The target is a dinitrogenase iron-molybdenum cofactor biosynthesis domain-containing protein from Aeromonas.

Target sequence: MLIAIPVENDRFIPHVARAPIFWLQDASGKRLGYLDAPAGGCKGPLPGSLRQQGVTHLVVRRIGEQMLARMQAAGIDVVYAERGWQPGQPLPSASLTRSDSTRQPAAIVRIRGRS

Starting antibody Fv: VH: EVQLVESGGGLIQPGGSLRLSCVVSGFTLSSYAMSWIRQAPGKGLEWVSVIFRRGFTEYADSVKGRFTISRDSSQNTLYLQMNSLRAEDTAVYYCARANQYLDAWGQGTLVTVSS VL: DIQMTQSPSPLSASVGDRVTITCQASQDINKLLNWYQQKPGKAPKLLIHDASKLAAGVPSRFSGSGSGTDFTFTISSLQPEDIATYYCQQYESIRWTFGGGTKVEIK

Co-folded model of the target and the binder:
Amino acid sequence: MLIAIPVENDRFIPHVARAPIFWLQDASGKRLGYLDAPAGGCKGPLPGSLRQQGVTHLVVRRIGEQMLARMQAAGIDVVYAERGWQPGQPLPSASLTRSDSTRQPAAIVRIRGRS
Amino acid sequence: EVQLVESGGGLIQPGGSLRLSCVVSGFTLSSYAMSWIRQAPGKGLEWVSVIFRRGFTEYADSVKGRFTISRDSSQNTLYLQMNSLRAEDTAVYYCARANQYLDAWGQGTLVTVSS
Amino acid sequence: DIQMTQSPSPLSASVGDRVTITCQASQDINKLLNWYQQKPGKAPKLLIHDASKLAAGVPSRFSGSGSGTDFTFTISSLQPEDIATYYCQQYESIRWTFGGGTKVEIK
Repeated sequence: MLIAIPVENDRFIPHVARAPIFWLQDASGKRLGYLDAPAGGCKGPLPGSLRQQGVTHLVVRRIGEQMLARMQAAGIDVVYAERGWQPGQPLPSASLTRSDSTRQPAAIVRIRGRS
Repeated sequence: EVQLVESGGGLIQPGGSLRLSCVVSGFTLSSYAMSWIRQAPGKGLEWVSVIFRRGFTEYADSVKGRFTISRDSSQNTLYLQMNSLRAEDTAVYYCARANQYLDAWGQGTLVTVSS
Repeated sequence: DIQMTQSPSPLSASVGDRVTITCQASQDINKLLNWYQQKPGKAPKLLIHDASKLAAGVPSRFSGSGSGTDFTFTISSLQPEDIATYYCQQYESIRWTFGGGTKVEIK
């Protein structure tokens, strides 16, 4: 499991298309590296770049419908973070609930952060 | 064929300014992070600066505030503006293409800062 | 910044010898370490990325290993054309740093 988080100055950014850097970690929160974000916005090469890096999960606070569909087509599970969650924290494998999505190659999951 | 060609080096007095150029071919400049690395005569490699694909920049502490990395994708050219030059800035300056590792390097251009 | 310490420097060996160069990081960098070769008067060339992955076209006598803070680079049988200085470089931080280099000479 390789998890990407959009960051600026190592702090979580809510909007994927604006992040300069993606923090890479495992499920326990151990930092594994980074990926600088490719040029382009919500229609750019980001899903392919993340897949090529071996990313399996992307943590967001929100994501547009088009980008979400593109992430799912790339086989990347989108995980929603709540207020207070930051990179370096564990991704709880058992606490996530998919919202109304069905039949997807990647699950839509949510992380319950506490602030 | 991937090529990087640096130019703009020369002899300059302390306190002076120079702008280095790196003309690239065989790839799209904005599709890669780009970096400057320098090597003082008889010494090792020192990272100077990077510009990431979304335009985010970083600098070594030794040059921060004096040097500015930039690019012009329409001219396939990476720049390093060097101000307030010091004797310790004397080095061969390489430009390099990055994909998390420096996979293509130019030939270098010599900057000599001396009275 | 993450400091990278290389040893030995310099290193003398005979043709056919196994050569080992070490690189130590001042903190855990996982496997985010690259090795470069620089021949006299030339630009550096990537040999190994991500601690152990050979770059395209690099001879199989070159190898790398390690994780965390301790890394090794090996030439299994030194050839005359391997006279060069070898540098490690970490990229765990966006503020990249190089080791001091290891000059390899034929005795």

All structures and outcomes here are computed by a structural model, so read them as likely but untested predictions. Residues are numbered sequentially along each chain, with H: and L: marking the antibody's heavy and light chains and no prefix marking the target.

## Four swaps across two loops

What happens with H:F52L + H:R53N + H:F56Y + L:I94L? The predicted effect is strongly negative. In the starting design, H:F52 lies against I21, Y34 and D36, while H:R53 makes hydrogen bonds and a salt bridge with D36. H:F56 rests on P20, and L:I94 on Y34. The model cannot place the variant reliably. Losing both a ring and a charge around D36 may be the cause, but the four swaps cannot be separated.

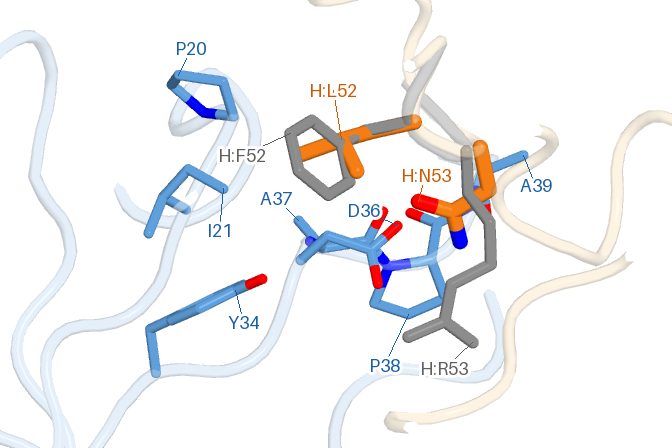
H:R53N and H:F52L near I21, Y34 and D36, overlaid on the earlier pose, with old side chains gray, new ones orange and target residues blue. Only one of the repeated predictions is pictured each time, with dashes for its possible hydrogen bonds; the discussion ignores those that don't recur across predictions.

## Mostly the light chain

How does H:F56A + L:L32N + L:Y91R + L:I94P fare? It is predicted to be helpful and becomes the working design. In CDR-L1, L:L32 only grazes the target, whereas asparagine hydrogen-bonds to the backbone of target L32. In CDR-L3, L:R91 lies against Y34 more fully than the tyrosine does. The smaller H:A56 and L:P94 still reach P20 and Y34.

Nearby, L:N30 gains contacts with R31 and L32, while H:Q100 loses its bond to the Y34 backbone. A closer light-chain fit along the L32–Y34 strand plausibly explains the gain, though no swap earns the credit alone.

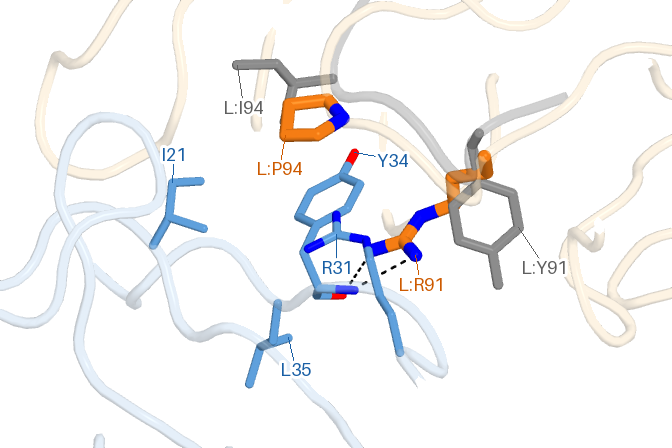
L:I94P and L:Y91R beside R31, Y34 and L35.

## Two charges turn hydrophobic

What does L:D28F + L:R91L do? The calculation strongly disfavors it. Before the swaps, L:D28 in CDR-L1 forms a salt bridge with K30, and L:R91 contacts the Y34 ring. Afterward, no dependable arrangement emerges. Phenylalanine may be a poor neighbor for a lysine, or leucine may cover Y34 less well.

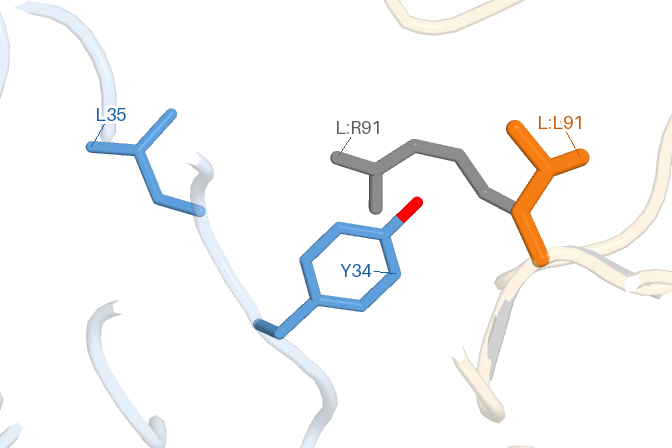
L:R91L near Y34 and L35, overlaid on the earlier pose.

## The CDR-H2 arginines

What about H:R53G + H:R54L? This pair is predicted to be very harmful, and the model finds no convincing complex. In the working design, H:R53 pairs with D36, and H:R54 hydrogen-bonds to the backbone of A17, A19, P38 and G40. Arginine's long, branched tip can donate hydrogen bonds to several carbonyl oxygens at once. Neither new side chain can donate any, which likely matters here.

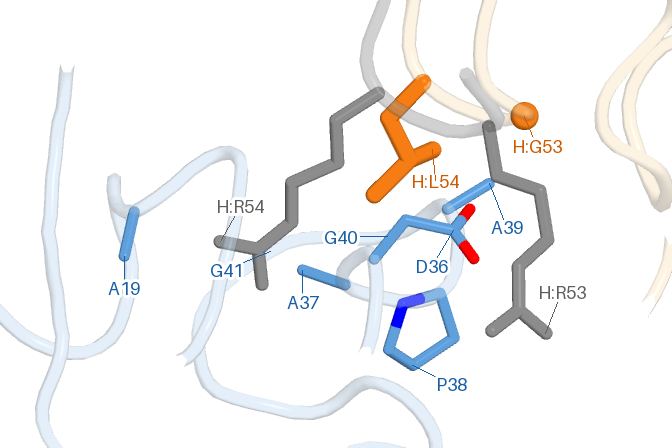
H:R54L and H:R53G near A19 and D36–G41, overlaid on the earlier pose.

## An asparagine and a tryptophan

Where does L:N30G + L:W96L lead? To a strongly negative predicted effect, with the antibody's position left uncertain. L:N30 in CDR-L1 hydrogen-bonds to K30 and the R31 backbone and touches L32, while L:W96 in CDR-L3 hydrogen-bonds to Y34. Both swaps remove polar side-chain groups, and this variant alone cannot say which loss counts.

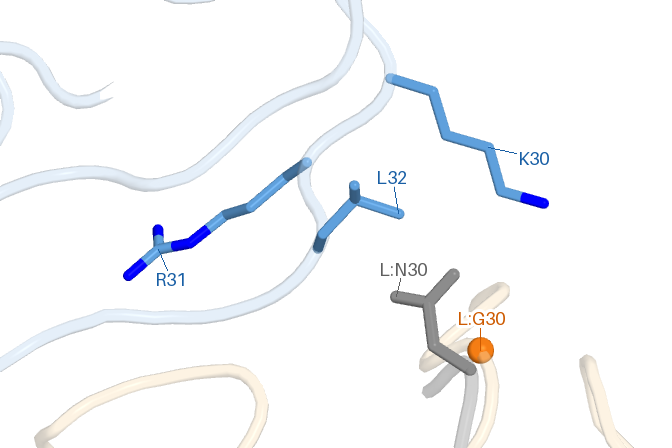
L:N30G beside K30, R31 and L32.

## Leucine beside R31

What comes of H:L29V + L:E92L? The calculation favors it, and both swaps join the working design. L:E92 forms a salt bridge with R31. Leucine gives that up, but keeps the hydrogen bond from its own backbone, still lies against R31 and also reaches L32. Elsewhere, H:F52 loses contact with Y34, and L:N30 loses its bond to the R31 backbone.

The carbon stem of R31 and the side chain of L32 may offer a patch that suits a nonpolar partner. Position H:29 in CDR-H1 has no consistent target contact either way, so any contribution from it is probably indirect.

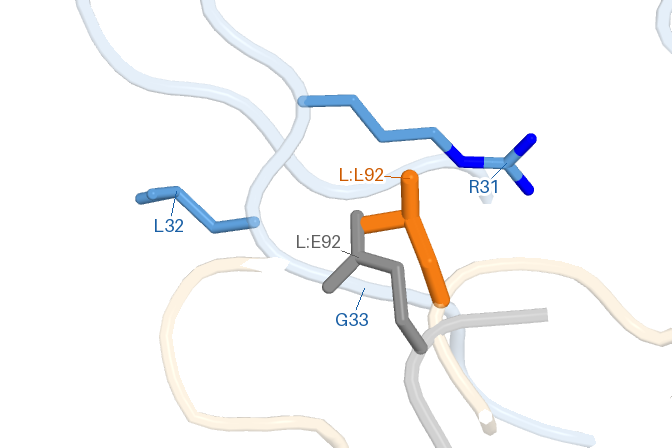
L:E92L beside R31, L32 and G33.

## Tryptophan and lysine in CDR-L3

How does the model treat L:R91W + L:L92K? As very harmful. Tryptophan only brushes Y34, so the extra bulk buys less contact than arginine makes. Lysine touches R31 and hydrogen-bonds to its backbone, but loses L32 and sets one positive charge near another. Either change could account for the drop.

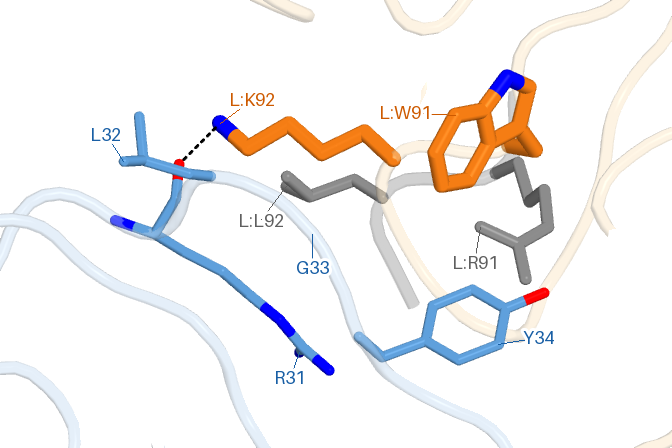
L:L92K and L:R91W along R31–Y34.

## Two smaller side chains

What follows from H:R54G + L:L92S? The predicted effect is strongly negative. Glycine makes a backbone-to-backbone hydrogen bond with A37, but arginine's network to V16, A17, A19, P38 and G40 disappears. Serine only skims R31, G33 and Y34, where leucine sits firmly against R31 and L32. H:F52 regains Y34, apparently too little to offset weaker contacts on both chains.

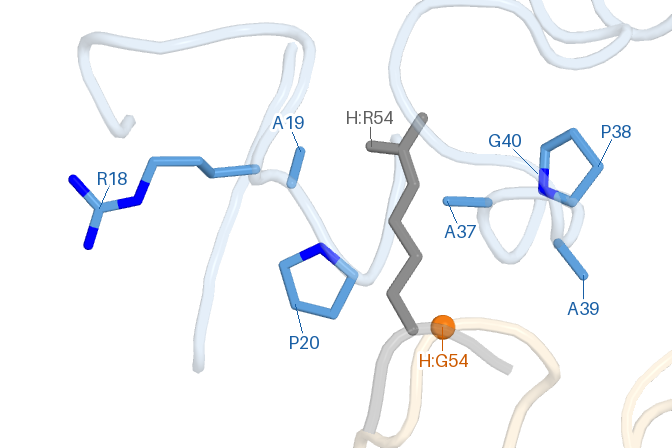
H:R54G near R18–P20 and A37–G40.

## Two larger side chains

And L:D28E + L:L92F? These are predicted to be harmless, but bring no clear gain and are not kept. Glutamate touches K30 without aspartate's salt bridge. Phenylalanine covers R31, L32 and G33 but loses the backbone hydrogen bond to R31. Unless gains and losses cancel, this suggests that neither polar contact is essential and that L:92 has room for a larger hydrophobic group.

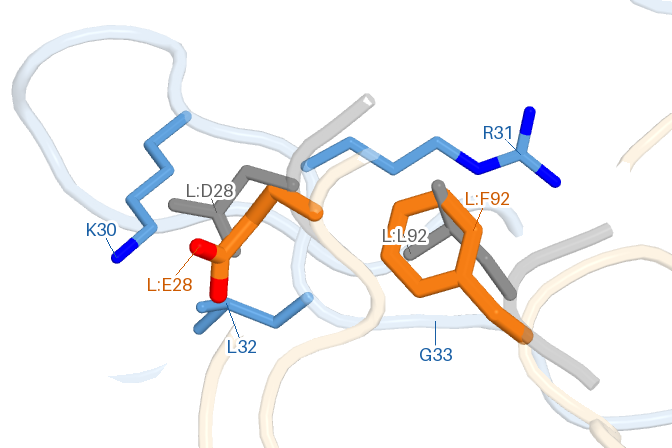
L:L92F and L:D28E along K30–G33.

## Two reversions and two more swaps

What does H:V29L + H:R54L + L:R91Y + L:L92V give? A variant that the calculation strongly disfavors and cannot position with any certainty. The swaps at H:29 and L:91 restore residues that the starting design accommodates. Valine shortens the side chain facing R31 and L32, and leucine at H:54 cannot bond to the target backbone. That last change is a likely contributor, though it is not isolated.

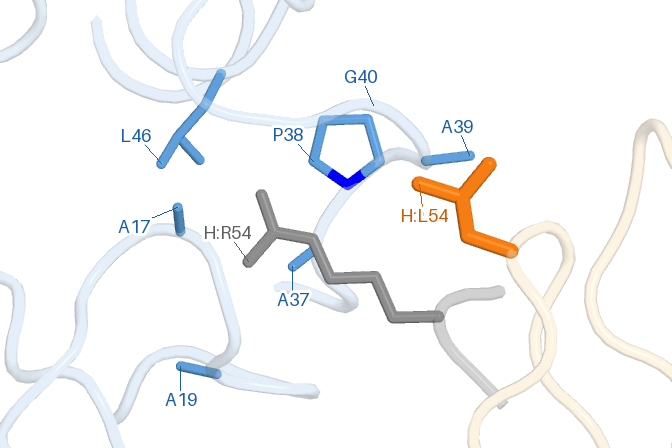
H:R54L near A17, A19 and A37–G40, overlaid on the earlier pose.

## Aromatics and aspartates

What is the effect of H:R54F + H:E58D + L:D28Y + L:N32D? It is predicted to be very harmful, and the binding mode is unresolved. Phenylalanine cannot supply the hydrogen bonds of H:R54, and tyrosine removes the charge facing K30. Aspartate at L:32 lacks asparagine's donor group, which may matter for the bond to the target's L32 backbone. H:E58 has only a glancing contact with N9 to lose.

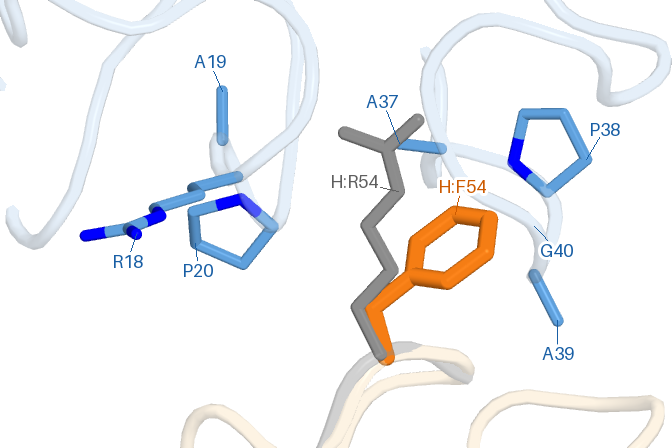
H:R54F near R18–P20 and A37–G40, overlaid on the earlier pose.

## The far end of CDR-L3

How does L:S93T + L:W96L turn out? The predicted effect is positive, and the pair enters the working design. Serine only brushes R31 and Y34, while threonine, with its extra methyl group, settles against R31. Leucine at L:96 loses tryptophan's hydrogen bond to Y34 and makes only faint contact, and L:L92 loses its backbone bond to R31.

The contacts explain this gain only partly. The L:W96 bond does look dispensable, which points toward L:N30G in the earlier L:N30G + L:W96L variant, although the surrounding sequence differs.

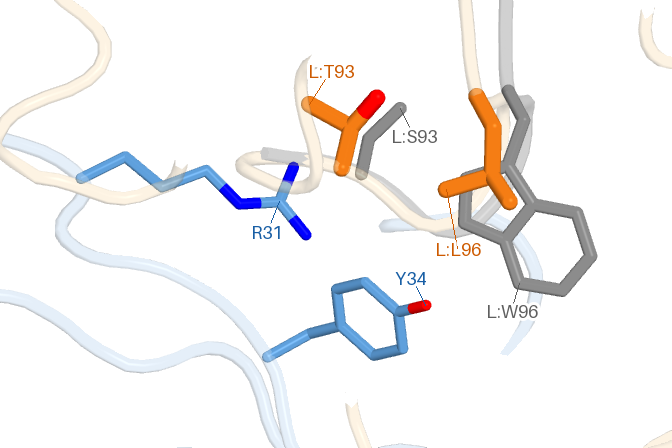
L:S93T and L:W96L beside R31 and Y34.

## Isoleucine and tryptophan

What happens under H:R54I + L:T93W? The calculation strongly disfavors the pair and yields no trustworthy complex. Isoleucine cannot reproduce arginine's bonds to the backbone of A17, A19, P38 and G40. Tryptophan may also be too bulky for threonine's place against R31.

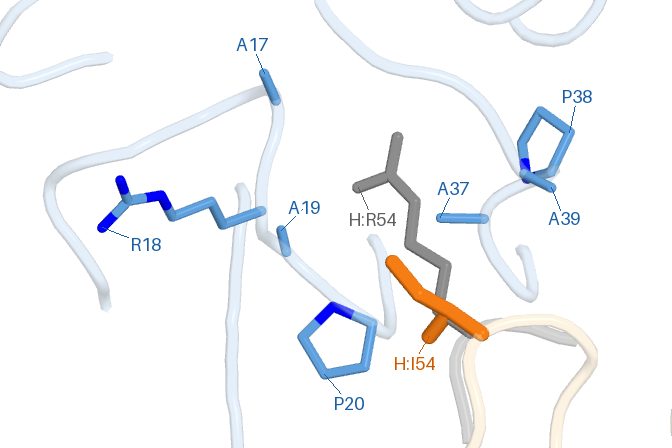
H:R54I near A17–P20 and A37–A39, overlaid on the earlier pose.

## Asparagines in CDR-H3

What does H:A98N + H:Q100N change? It is predicted to be harmless, leaving the working design as it is. H:A98 makes no lasting contact, and asparagine there just reaches Y34. H:Q100 by now only grazes Q53, and the shorter asparagine loses even that. These CDR-H3 positions seem to contribute little in this arrangement.

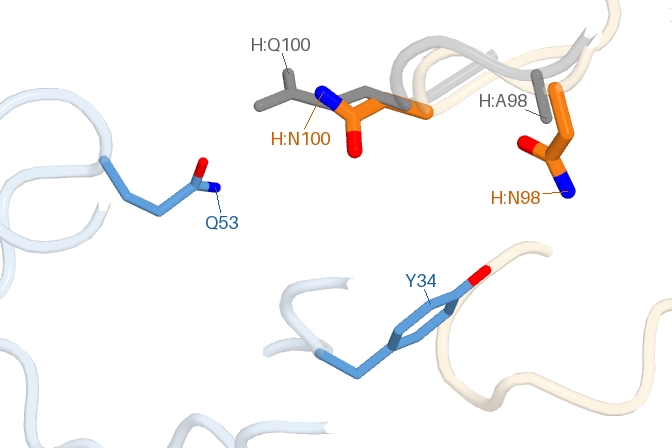
H:Q100N and H:A98N near Y34 and Q53.

## One grows, one shrinks

How about H:A56I + L:P94A? The predicted effect is negative. Isoleucine keeps the contact with P20 and adds E8, while alanine touches Y34 just as proline does. The contacts do not explain the decline. A hydrophobic group beside the charged E8, or a looser CDR-L3 without proline, could be responsible.

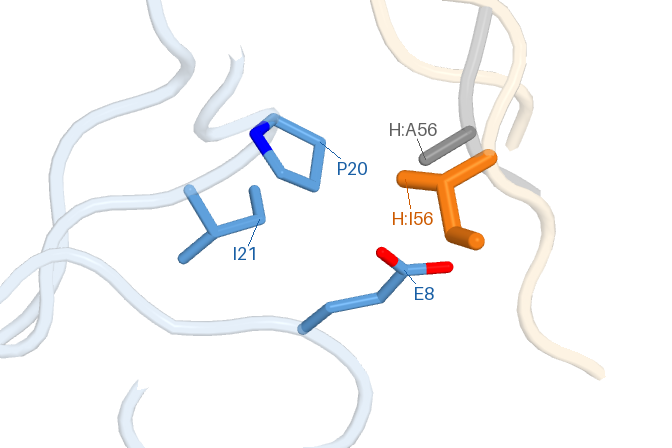
H:A56I beside E8, P20 and I21.

## Rings near Y34 and D36

What results from H:A33Y + L:P94F? The pair is predicted to be very harmful, and the model settles on no reliable placement. H:A33 in CDR-H1 sits at the edge of contact with D36, and L:P94 lies directly against Y34. Large rings at these spots may crowd the strand that both chains contact.

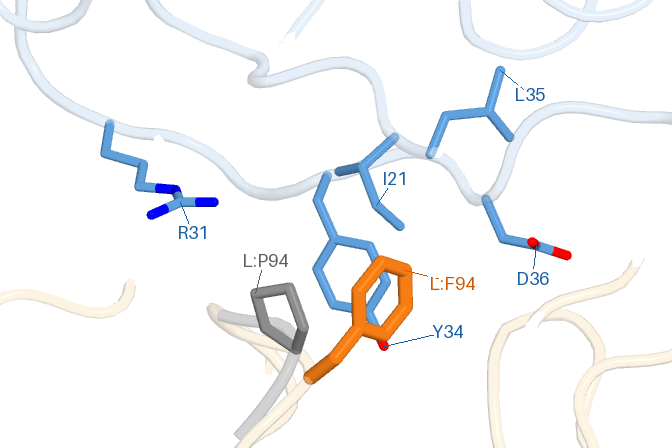
L:P94F near I21, R31 and Y34–D36, overlaid on the earlier pose.

## Tyrosine and proline in CDR-H2

What does H:R53Y + H:A56P do? It is disfavored by the calculation, and the antibody shifts on the target. Tyrosine gives up arginine's salt bridge and hydrogen bonds with D36, instead lying along A37–A39 and bonding to the G40 backbone. Proline keeps P20 and adds E8.

In the shifted complex, H:F52 loses D36, and H:R54 loses A19 and P20 while gaining R18. H:Q100 picks up L35 and the D36 backbone. The new contacts apparently fail to replace those that hold CDR-H2 at D36.

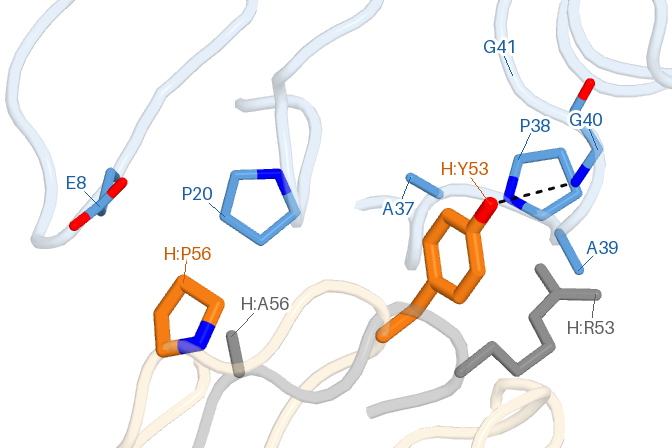
H:R53Y and H:A56P near E8, P20 and A37–G41.

## What this target wants

The best design carries H:L29V + H:F56A + L:L32N + L:Y91R + L:E92L + L:S93T + L:I94P + L:W96L. The calculation favors it far above the start and models its interface with confidence.

Final sequence: VH: EVQLVESGGGLIQPGGSLRLSCVVSGFTVSSYAMSWIRQAPGKGLEWVSVIFRRGATEYADSVKGRFTISRDSSQNTLYLQMNSLRAEDTAVYYCARANQYLDAWGQGTLVTVSS VL: DIQMTQSPSPLSASVGDRVTITCQASQDINKNLNWYQQKPGKAPKLLIHDASKLAAGVPSRFSGSGSGTDFTFTISSLQPEDIATYYCQQRLTPRLTFGGGTKVEIK

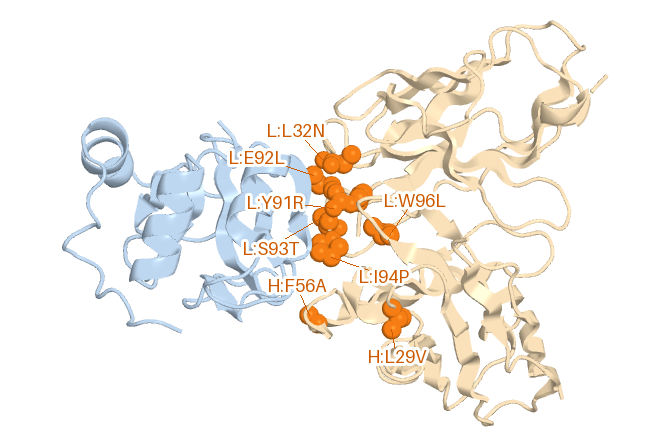
The whole final complex, with the target pale blue, the binder pale orange and side chains that differ from the start shown as orange spheres.

On the heavy chain, the predictions favor keeping CDR-H2's core: H:F52 against I21 and D36, H:R53 paired with D36, and H:R54 donating hydrogen bonds to the backbone of A17, A19, P38 and G40. Every variant that replaces either arginine is predicted to be harmful, though always alongside other swaps. Alanine at H:56 is enough to meet P20.

On the light chain, they favor a close fit along K30–Y34. That means asparagine at L:32 for the target backbone, leucine or phenylalanine at L:92 over R31 and L32, threonine at L:93 against R31, and arginine at L:91 with proline at L:94 around Y34. Keeping L:N30 and an acidic residue at L:28 looks prudent, while the salt bridge to R31 and the hydrogen bond from L:96 appear expendable.

The predictions argue against nonpolar replacements for the CDR-H2 arginines. More tentatively, they also disfavor lysine or serine at L:92, tryptophan at L:91, and large rings at H:33, L:28, L:93 or L:94.